Designing an antibody against a PTS EIIB domain

A lone methionine sits among the many charged side chains at this binding site, offering an oily patch on a largely acidic surface. The target is a PTS EIIB type-1 domain-containing protein, and the binder is an antibody Fv.

Target sequence: MSQAQQIVDALGGFDNIVEIEPCITRLRCELEDASVVDEAALKSAGAHGVLVMGDTVQVIVGPNADNISEDIEDLR

Starting antibody: VH: EVQLVESGGGLVQPGGSLRLSCAASGFTISTYAVHWVRQAPGKGLEWVAGIIPYQGRTYYADSVKGRFTISADTSKNTAYLQMNSLRAEDTAVYYCARGKPHQRRIFDYWGQGTLVTVSS VL: DIQMTQSPSSLSASVGDRVTITCRASQDIDDYLAWYQQKPGKAPKLLISWANTLESGVPSRFSGSGSGTDFTLTISSLQPEDFATYYCQQTVSKTPTFGQGTKVEIK

Computed backbone of the complex, before any changes:
Amino acid sequence: MSQAQQIVDALGGFDNIVEIEPCITRLRCELEDASVVDEAALKSAGAHGVLVMGDTVQVIVGPNADNISEDIEDLR
Amino acid sequence: EVQLVESGGGLVQPGGSLRLSCAASGFTISTYAVHWVRQAPGKGLEWVAGIIPYQGRTYYADSVKGRFTISADTSKNTAYLQMNSLRAEDTAVYYCARGKPHQRRIFDYWGQGTLVTVSS
Amino acid sequence: DIQMTQSPSSLSASVGDRVTITCRASQDIDDYLAWYQQKPGKAPKLLISWANTLESGVPSRFSGSGSGTDFTLTISSLQPEDFATYYCQQTVSKTPTFGQGTKVEIK
Repeated sequence: MSQAQQIVDALGGFDNIVEIEPCITRLRCELEDASVVDEAALKSAGAHGVLVMGDTVQVIVGPNADNISEDIEDLR
Repeated sequence: EVQLVESGGGLVQPGGSLRLSCAASGFTISTYAVHWVRQAPGKGLEWVAGIIPYQGRTYYADSVKGRFTISADTSKNTAYLQMNSLRAEDTAVYYCARGKPHQRRIFDYWGQGTLVTVSS
Repeated sequence: DIQMTQSPSSLSASVGDRVTITCRASQDIDDYLAWYQQKPGKAPKLLISWANTLESGVPSRFSGSGSGTDFTLTISSLQPEDFATYYCQQTVSKTPTFGQGTKVEIK
């Protein structure tokens, strides 16, 4: 399973993901329901940190954030 | 140039209905979020509803849930707010606003507003 | 619900003054904060996104700072066209909320 697919699954699948935008080292995600986010799975997929606030989550993935974001959009 | 033009405001009695329109130009609404934000006379801004037409997602403030319905007709590049069971506290200028690309909850373009007055 | 509280509710200032307006969120919102300007009879205008990112066409005398719960909008040298009401807005929730506004008036 690709890193991109692991991240999508940990965010609750594409039905839960409203928007993902890369920002330097982070994936900035707008979600329908942030309570289903699996932080442990995100860290196992390579996230250095996970910040959940309101209906958003920031996944700190390091300098490949742009590439990871593109890989996620390719899975759609 | 990006423009949003609201229409359909007017005077209506309590318990009545009104439909607002937001005609967009300079962008295609299907992939953007479109929102309604209202402002009662002399008061601050209150977000009312939002839609992401391509995703089929709609969102409502608790104060209007069950009474208002946001929709879009992508072939006319227009969003709508159907307002039912209107109350005096719904009196406001209603603005249509566009969500930014990738940050759909930040409003980068606004229309001029249309006034809705709910009064006996 | 995330409550956004602005301070002060109004202020009077002279052209050339340095003006600061604060916004406090009821919980941590990181940098998910926008600032808007509204002149009487006009629609709001987006000034700042992401707490500190100046929108295109906005004069450089405007700046934003803060993260977490405490945010500040600063106008370094107030101009006649800056007399307006300013609103902060949280963007972490699918139901965004605004502060109550800060009216900046001529002294």

All structures and binding effects here are computed judgments of a modelled interface, not measurements. Numbering runs sequentially along each chain. Antibody residues are marked heavy-chain or light-chain, and the others belong to the target. Each design is made from, and compared with, the reference: the best design so far, initially the starting antibody.

1. What happens with heavy-chain R105S and light-chain D30K/S93R? Prediction: binding is greatly reduced, and no reliable pose emerges. In the reference, heavy-chain Arg105 forms a salt bridge with Glu30, while light-chain Asp30 and Ser93 hydrogen-bond to Gln58 and Asp55. Serine cannot replace that bridge, and the new lysine may be repelled by nearby Arg26.

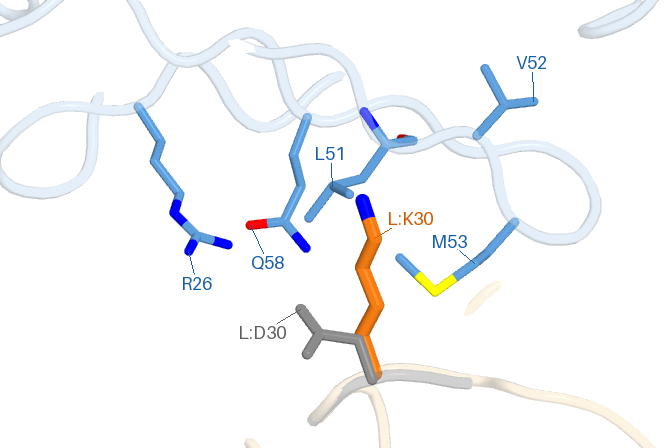
Light-chain D30K is overlaid on the reference pose near Arg26, Met53 and Gln58, with the old side chain gray, the new one orange and target residues blue. In every panel, a dashed line is a polar contact in that particular model; the description keeps to bonds found in a majority of the models.

2. How does heavy-chain H102G/R104H fare with light-chain S93N? Prediction: affinity increases, and this becomes the reference. In CDR-H3, heavy-chain Gly102 loses histidine's packing but bonds to Glu19 through its backbone, and heavy-chain His104 rests against Glu30, giving up arginine's bridge to Glu19. Light-chain Asn93 only grazes Asp55, which gains a salt bridge from heavy-chain Arg105. That new pairing may help offset the losses.

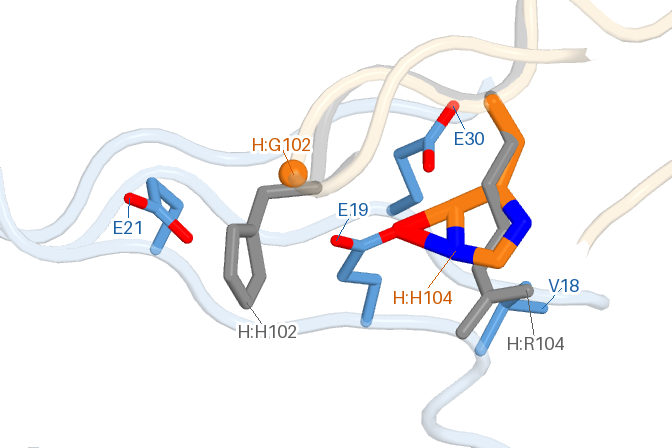
Heavy-chain H102G/R104H is shown with Glu19, Glu21 and Glu30.

3. What follows from heavy-chain R57H and light-chain Y32S? Prediction: the pair sharply diminishes binding, leaving the pose uncertain. Heavy-chain Arg57, in CDR-H2, had bridged to Glu32 and bonded to the Asp15 backbone, while light-chain Tyr32 lay against Thr56 and Gln58. Both replacements probably lack the reach for these jobs.

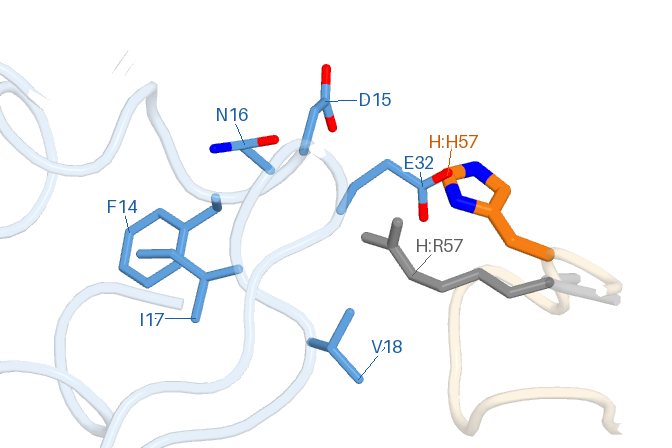
Heavy-chain R57H is shown with Asp15, Val18 and Glu32.

4. What about heavy-chain R57T/Y59F/H104Q? Prediction: this design underperforms badly in silico, with no dependable placement. Threonine removes the charge that paired with Glu32, and phenylalanine lacks the hydroxyl that bonded to the same carboxylate. Glutamine also replaces the ring lying against Glu30, so Glu32's lost partners are only a likely cause.

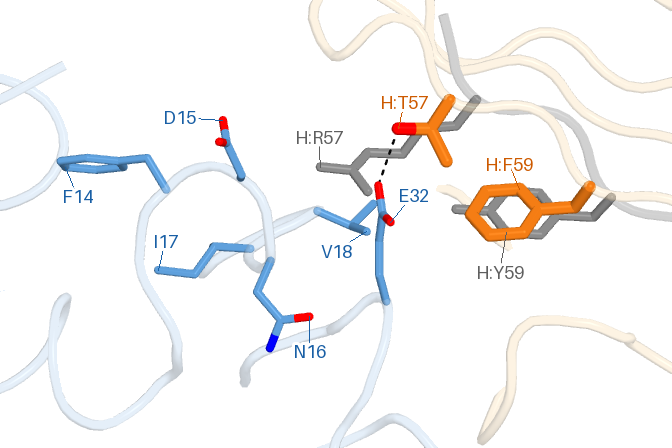
Heavy-chain R57T/Y59F appears beside Asp15, Val18 and Glu32.

5. Where do heavy-chain H104L and light-chain D28M/D31Y lead? Prediction: affinity decreases steeply. Heavy-chain Leu104 leans on Glu19 and holds Glu30 through its backbone, and light-chain Met28 keeps contact with Met53. Light-chain Tyr31 meets Arg28 and Gln58 but cannot reproduce aspartate's salt bridge to Arg28. The bridges from heavy-chain Arg105 to Asp55 and light-chain Asp30 to Arg26 also vanish, suggesting that the new contacts poorly replace charge pairs.

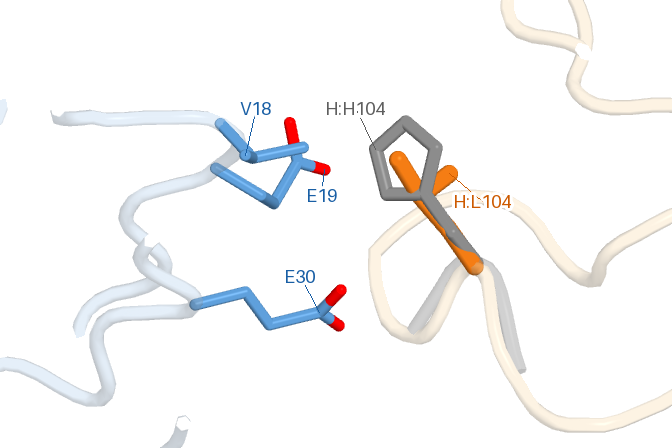
Heavy-chain H104L is drawn with Val18, Glu19 and Glu30.

6. How does heavy-chain P101I/H104L do with light-chain D30E? Prediction: binding is much reduced. Light-chain Glu30 preserves aspartate's contacts with Arg26, Met53 and Gln58, while heavy-chain Ile101 loses proline's faint touch on Glu19. Heavy-chain Leu104 again shifts its packing from Glu30 to Glu19, and the heavy-chain Arg105 bridge to Asp55 again disappears. Leucine may unsettle this loop.

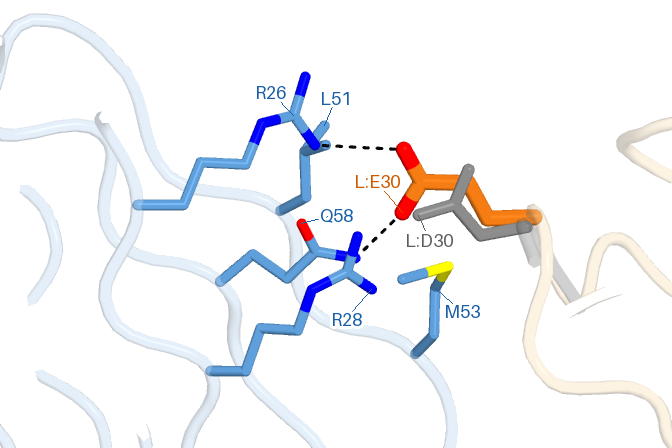
Light-chain D30E is shown among Arg26, Met53 and Gln58.

7. What comes of heavy-chain Q55F/G102R with light-chain I29L? Prediction: a large drop in affinity, without a trustworthy pose. Heavy-chain Gln55 had hydrogen-bonded to the Val18 backbone, which a phenylalanine side chain cannot do. Heavy-chain Gly102 had bonded to Glu19, and light-chain Ile29 merely brushed Met53. The missing glutamine is a plausible cause, but is not tested alone.

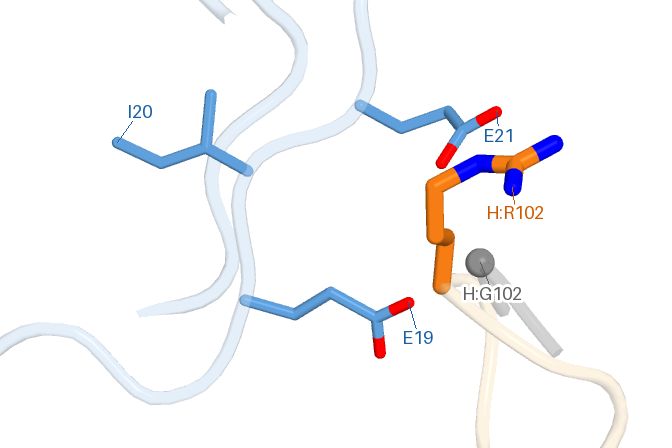
Heavy-chain G102R is overlaid on the reference pose beside Glu19, Ile20 and Glu21.

8. What is the effect of light-chain D31E/V92A/K94P? Prediction: binding is strongly diminished, and the pose is unresolved. In CDR-L3, light-chain Lys94 had engaged Glu32 and Asp55, but proline offers neither a positive charge nor a backbone NH. Alanine trims the valine that touched Met53, and glutamate lengthens the acid that paired with Arg28.

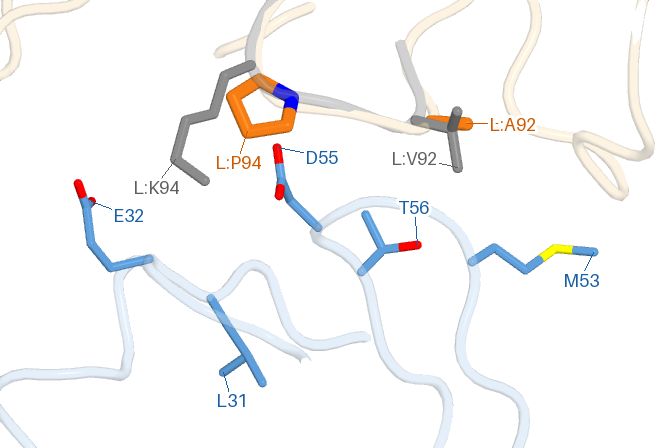
Light-chain V92A/K94P is overlaid on the reference pose near Glu32, Met53 and Asp55.

9. What happens when heavy-chain G102R accompanies light-chain T95P? Prediction: binding is improved, and both substitutions enter the reference. Heavy-chain Arg102 lies against Glu21 in place of glycine's backbone bond to Glu19. Light-chain position 95 makes no lasting target contact either way, yet neighboring light-chain Val92 and Asn93 gain contacts with Thr56 and Gly54, so proline may be shaping the loop. The arginine shared with design 7 is evidently acceptable in this company.

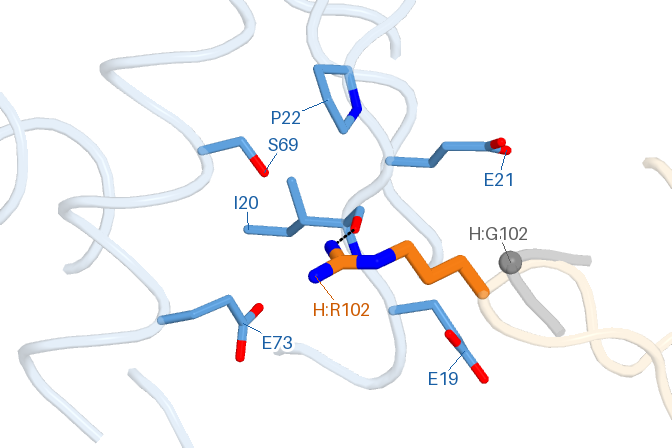
Heavy-chain G102R is shown with Glu19, Glu21 and Pro22.

10. How does light-chain D30Y/D31Q/Y32H in CDR-L1 compare? Prediction: it falls far below the reference in silico. Light-chain Tyr30 touches Met53 and Gln58 without aspartate's hydrogen bond, and light-chain Gln31 loses the Arg28 bridge. Light-chain His32 meets Arg28 instead of Met53 and Thr56. Removing both acids probably suits this basic corner poorly.

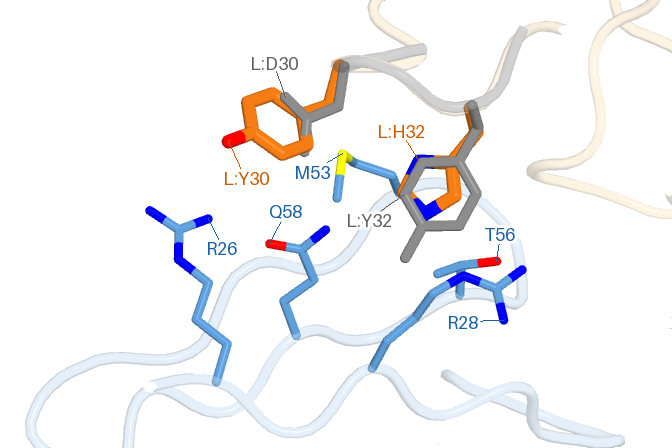
Light-chain D30Y/Y32H appears with Arg26, Arg28, Met53, Thr56 and Gln58.

11. What about heavy-chain R102D with light-chain Y32R? Prediction: affinity decreases markedly, and no credible pose is found. Aspartate replaces the arginine beside Glu21, while arginine replaces the ring covering Met53 and Thr56, close to Arg28. Each could bring like charges together.

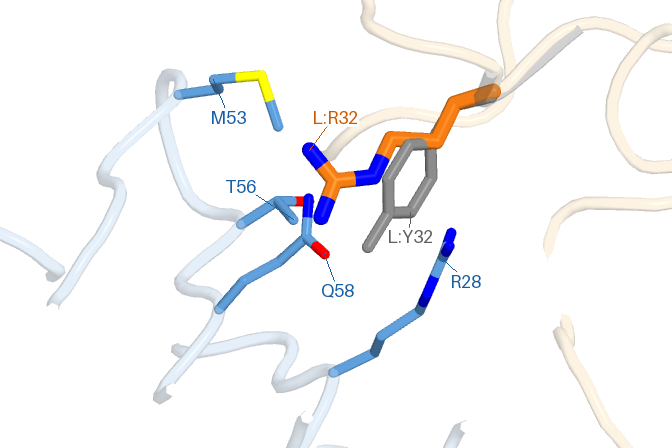
Light-chain Y32R is overlaid on the reference pose near Arg28, Met53 and Thr56.

12. What results from heavy-chain Y59T and light-chain Y32N? Prediction: binding is substantially reduced. Heavy-chain Thr59 no longer reaches Glu32, and light-chain Asn32 only skims Arg28 and Met53, where tyrosine covered Met53 and Thr56. Small polar groups seem unable to fill the space these rings occupied.

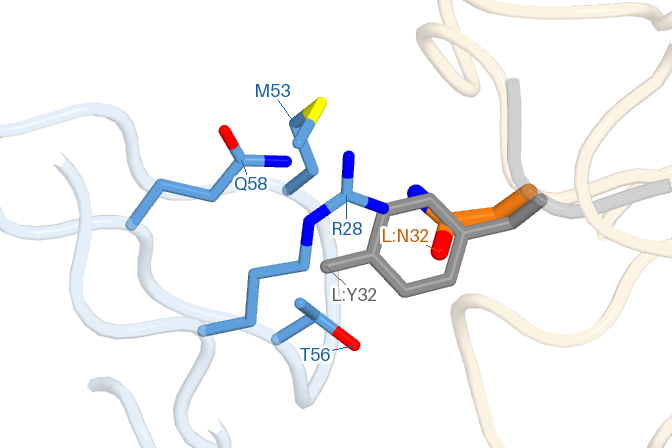
Light-chain Y32N is drawn with Arg28, Met53 and Thr56.

13. How does heavy-chain R57I fare with light-chain D28Y/I29P? Prediction: the combination severely diminishes binding. Heavy-chain Ile57 still touches Glu32, but loses arginine's salt bridge and its bonds to the backbone of Phe14, Asp15 and Ile17. Neighboring heavy-chain Gln55 and Tyr59 lose packing too. Light-chain Tyr28 gains a firmer contact with Met53 while light-chain Pro29 loses a faint one, apparently too little compensation.

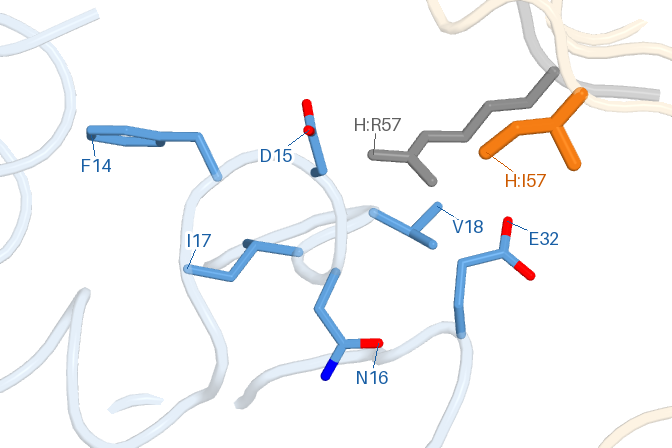
Heavy-chain R57I is shown with Phe14, Asp15, Ile17 and Glu32.

14. Where does heavy-chain Y59R/R102L with light-chain D30E stand? Prediction: it underperforms in silico. Heavy-chain Arg59 trades tyrosine's packing and hydrogen bond for a salt bridge to Glu32. Heavy-chain Leu102 keeps the Glu21 contact and adds a backbone bond to Glu19, while light-chain Glu30 adds a bridge to Arg26. These favorable-looking contacts do not explain the decline.

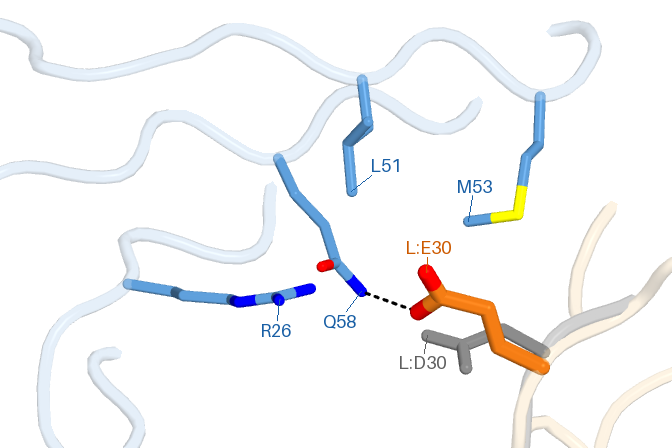
Light-chain D30E appears beside Arg26, Met53 and Gln58.

15. What do heavy-chain K100R/Q103S and light-chain K94R bring? Prediction: they boost binding and are carried forward. Light-chain Arg94 keeps lysine's bridge to Asp55, adds bridges to Glu30 and Glu32, and bonds to the Leu31 backbone, a spread that suits its broad guanidinium group. Heavy-chain Ser103 hydrogen-bonds to Glu21, which glutamine only brushed, and to Glu19 through its backbone. Heavy-chain Arg100 just reaches Glu19, where lysine had no stable contact. The gain belongs to the set as a whole.

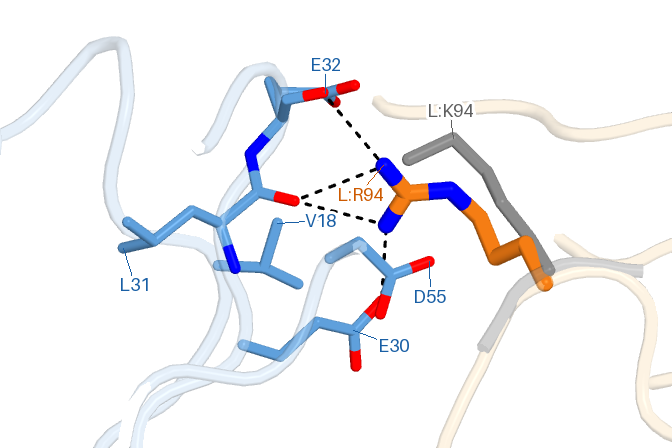
Light-chain K94R is shown with Glu30, Leu31, Glu32 and Asp55.

Design 15 is the best overall, with a confidently modelled interface and predicted binding far better than at the start. It carries heavy-chain K100R/H102R/Q103S/R104H and light-chain S93N/K94R/T95P.

Final antibody: VH: EVQLVESGGGLVQPGGSLRLSCAASGFTISTYAVHWVRQAPGKGLEWVAGIIPYQGRTYYADSVKGRFTISADTSKNTAYLQMNSLRAEDTAVYYCARGRPRSHRIFDYWGQGTLVTVSS VL: DIQMTQSPSSLSASVGDRVTITCRASQDIDDYLAWYQQKPGKAPKLLISWANTLESGVPSRFSGSGSGTDFTLTISSLQPEDFATYYCQQTVNRPPTFGQGTKVEIK

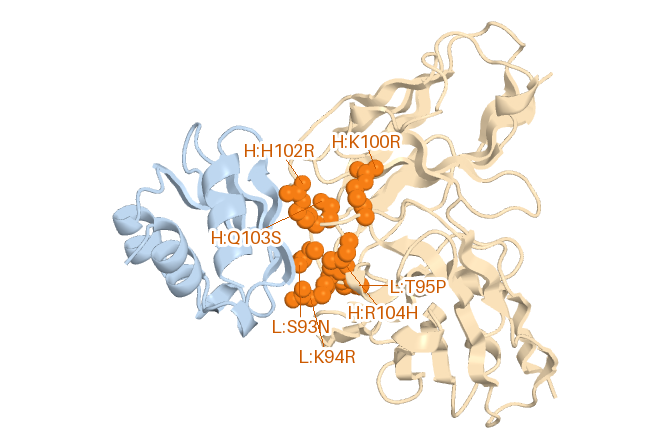
The final complex shows the target in pale blue, the antibody in pale orange and side chains that differ from the start as orange spheres.

What does this target want? Since substitutions always come in groups, preferences at single positions remain inferences. The predictions favor positive side chains facing Glu30, Glu32 and Asp55, supplied by arginines at heavy-chain 57 and 105 and light-chain 94. Heavy-chain Gln55 and Tyr59 add hydrogen bonds to Val18 and Glu32, while heavy-chain Arg102, Ser103 and His104 follow Glu19, Glu21 and Glu30, partly through backbone bonds. The basic corner of Arg26 and Arg28 suits aspartates at light-chain 30 and 31, with light-chain Trp50 against Arg28. Around Met53 and Thr56, the models favor light-chain Tyr32 and Val92. They argue against placing like charges together, shrinking the contacting tyrosines, putting leucine at heavy-chain 104, and trading the anchoring charge pairs for hydrophobic bulk.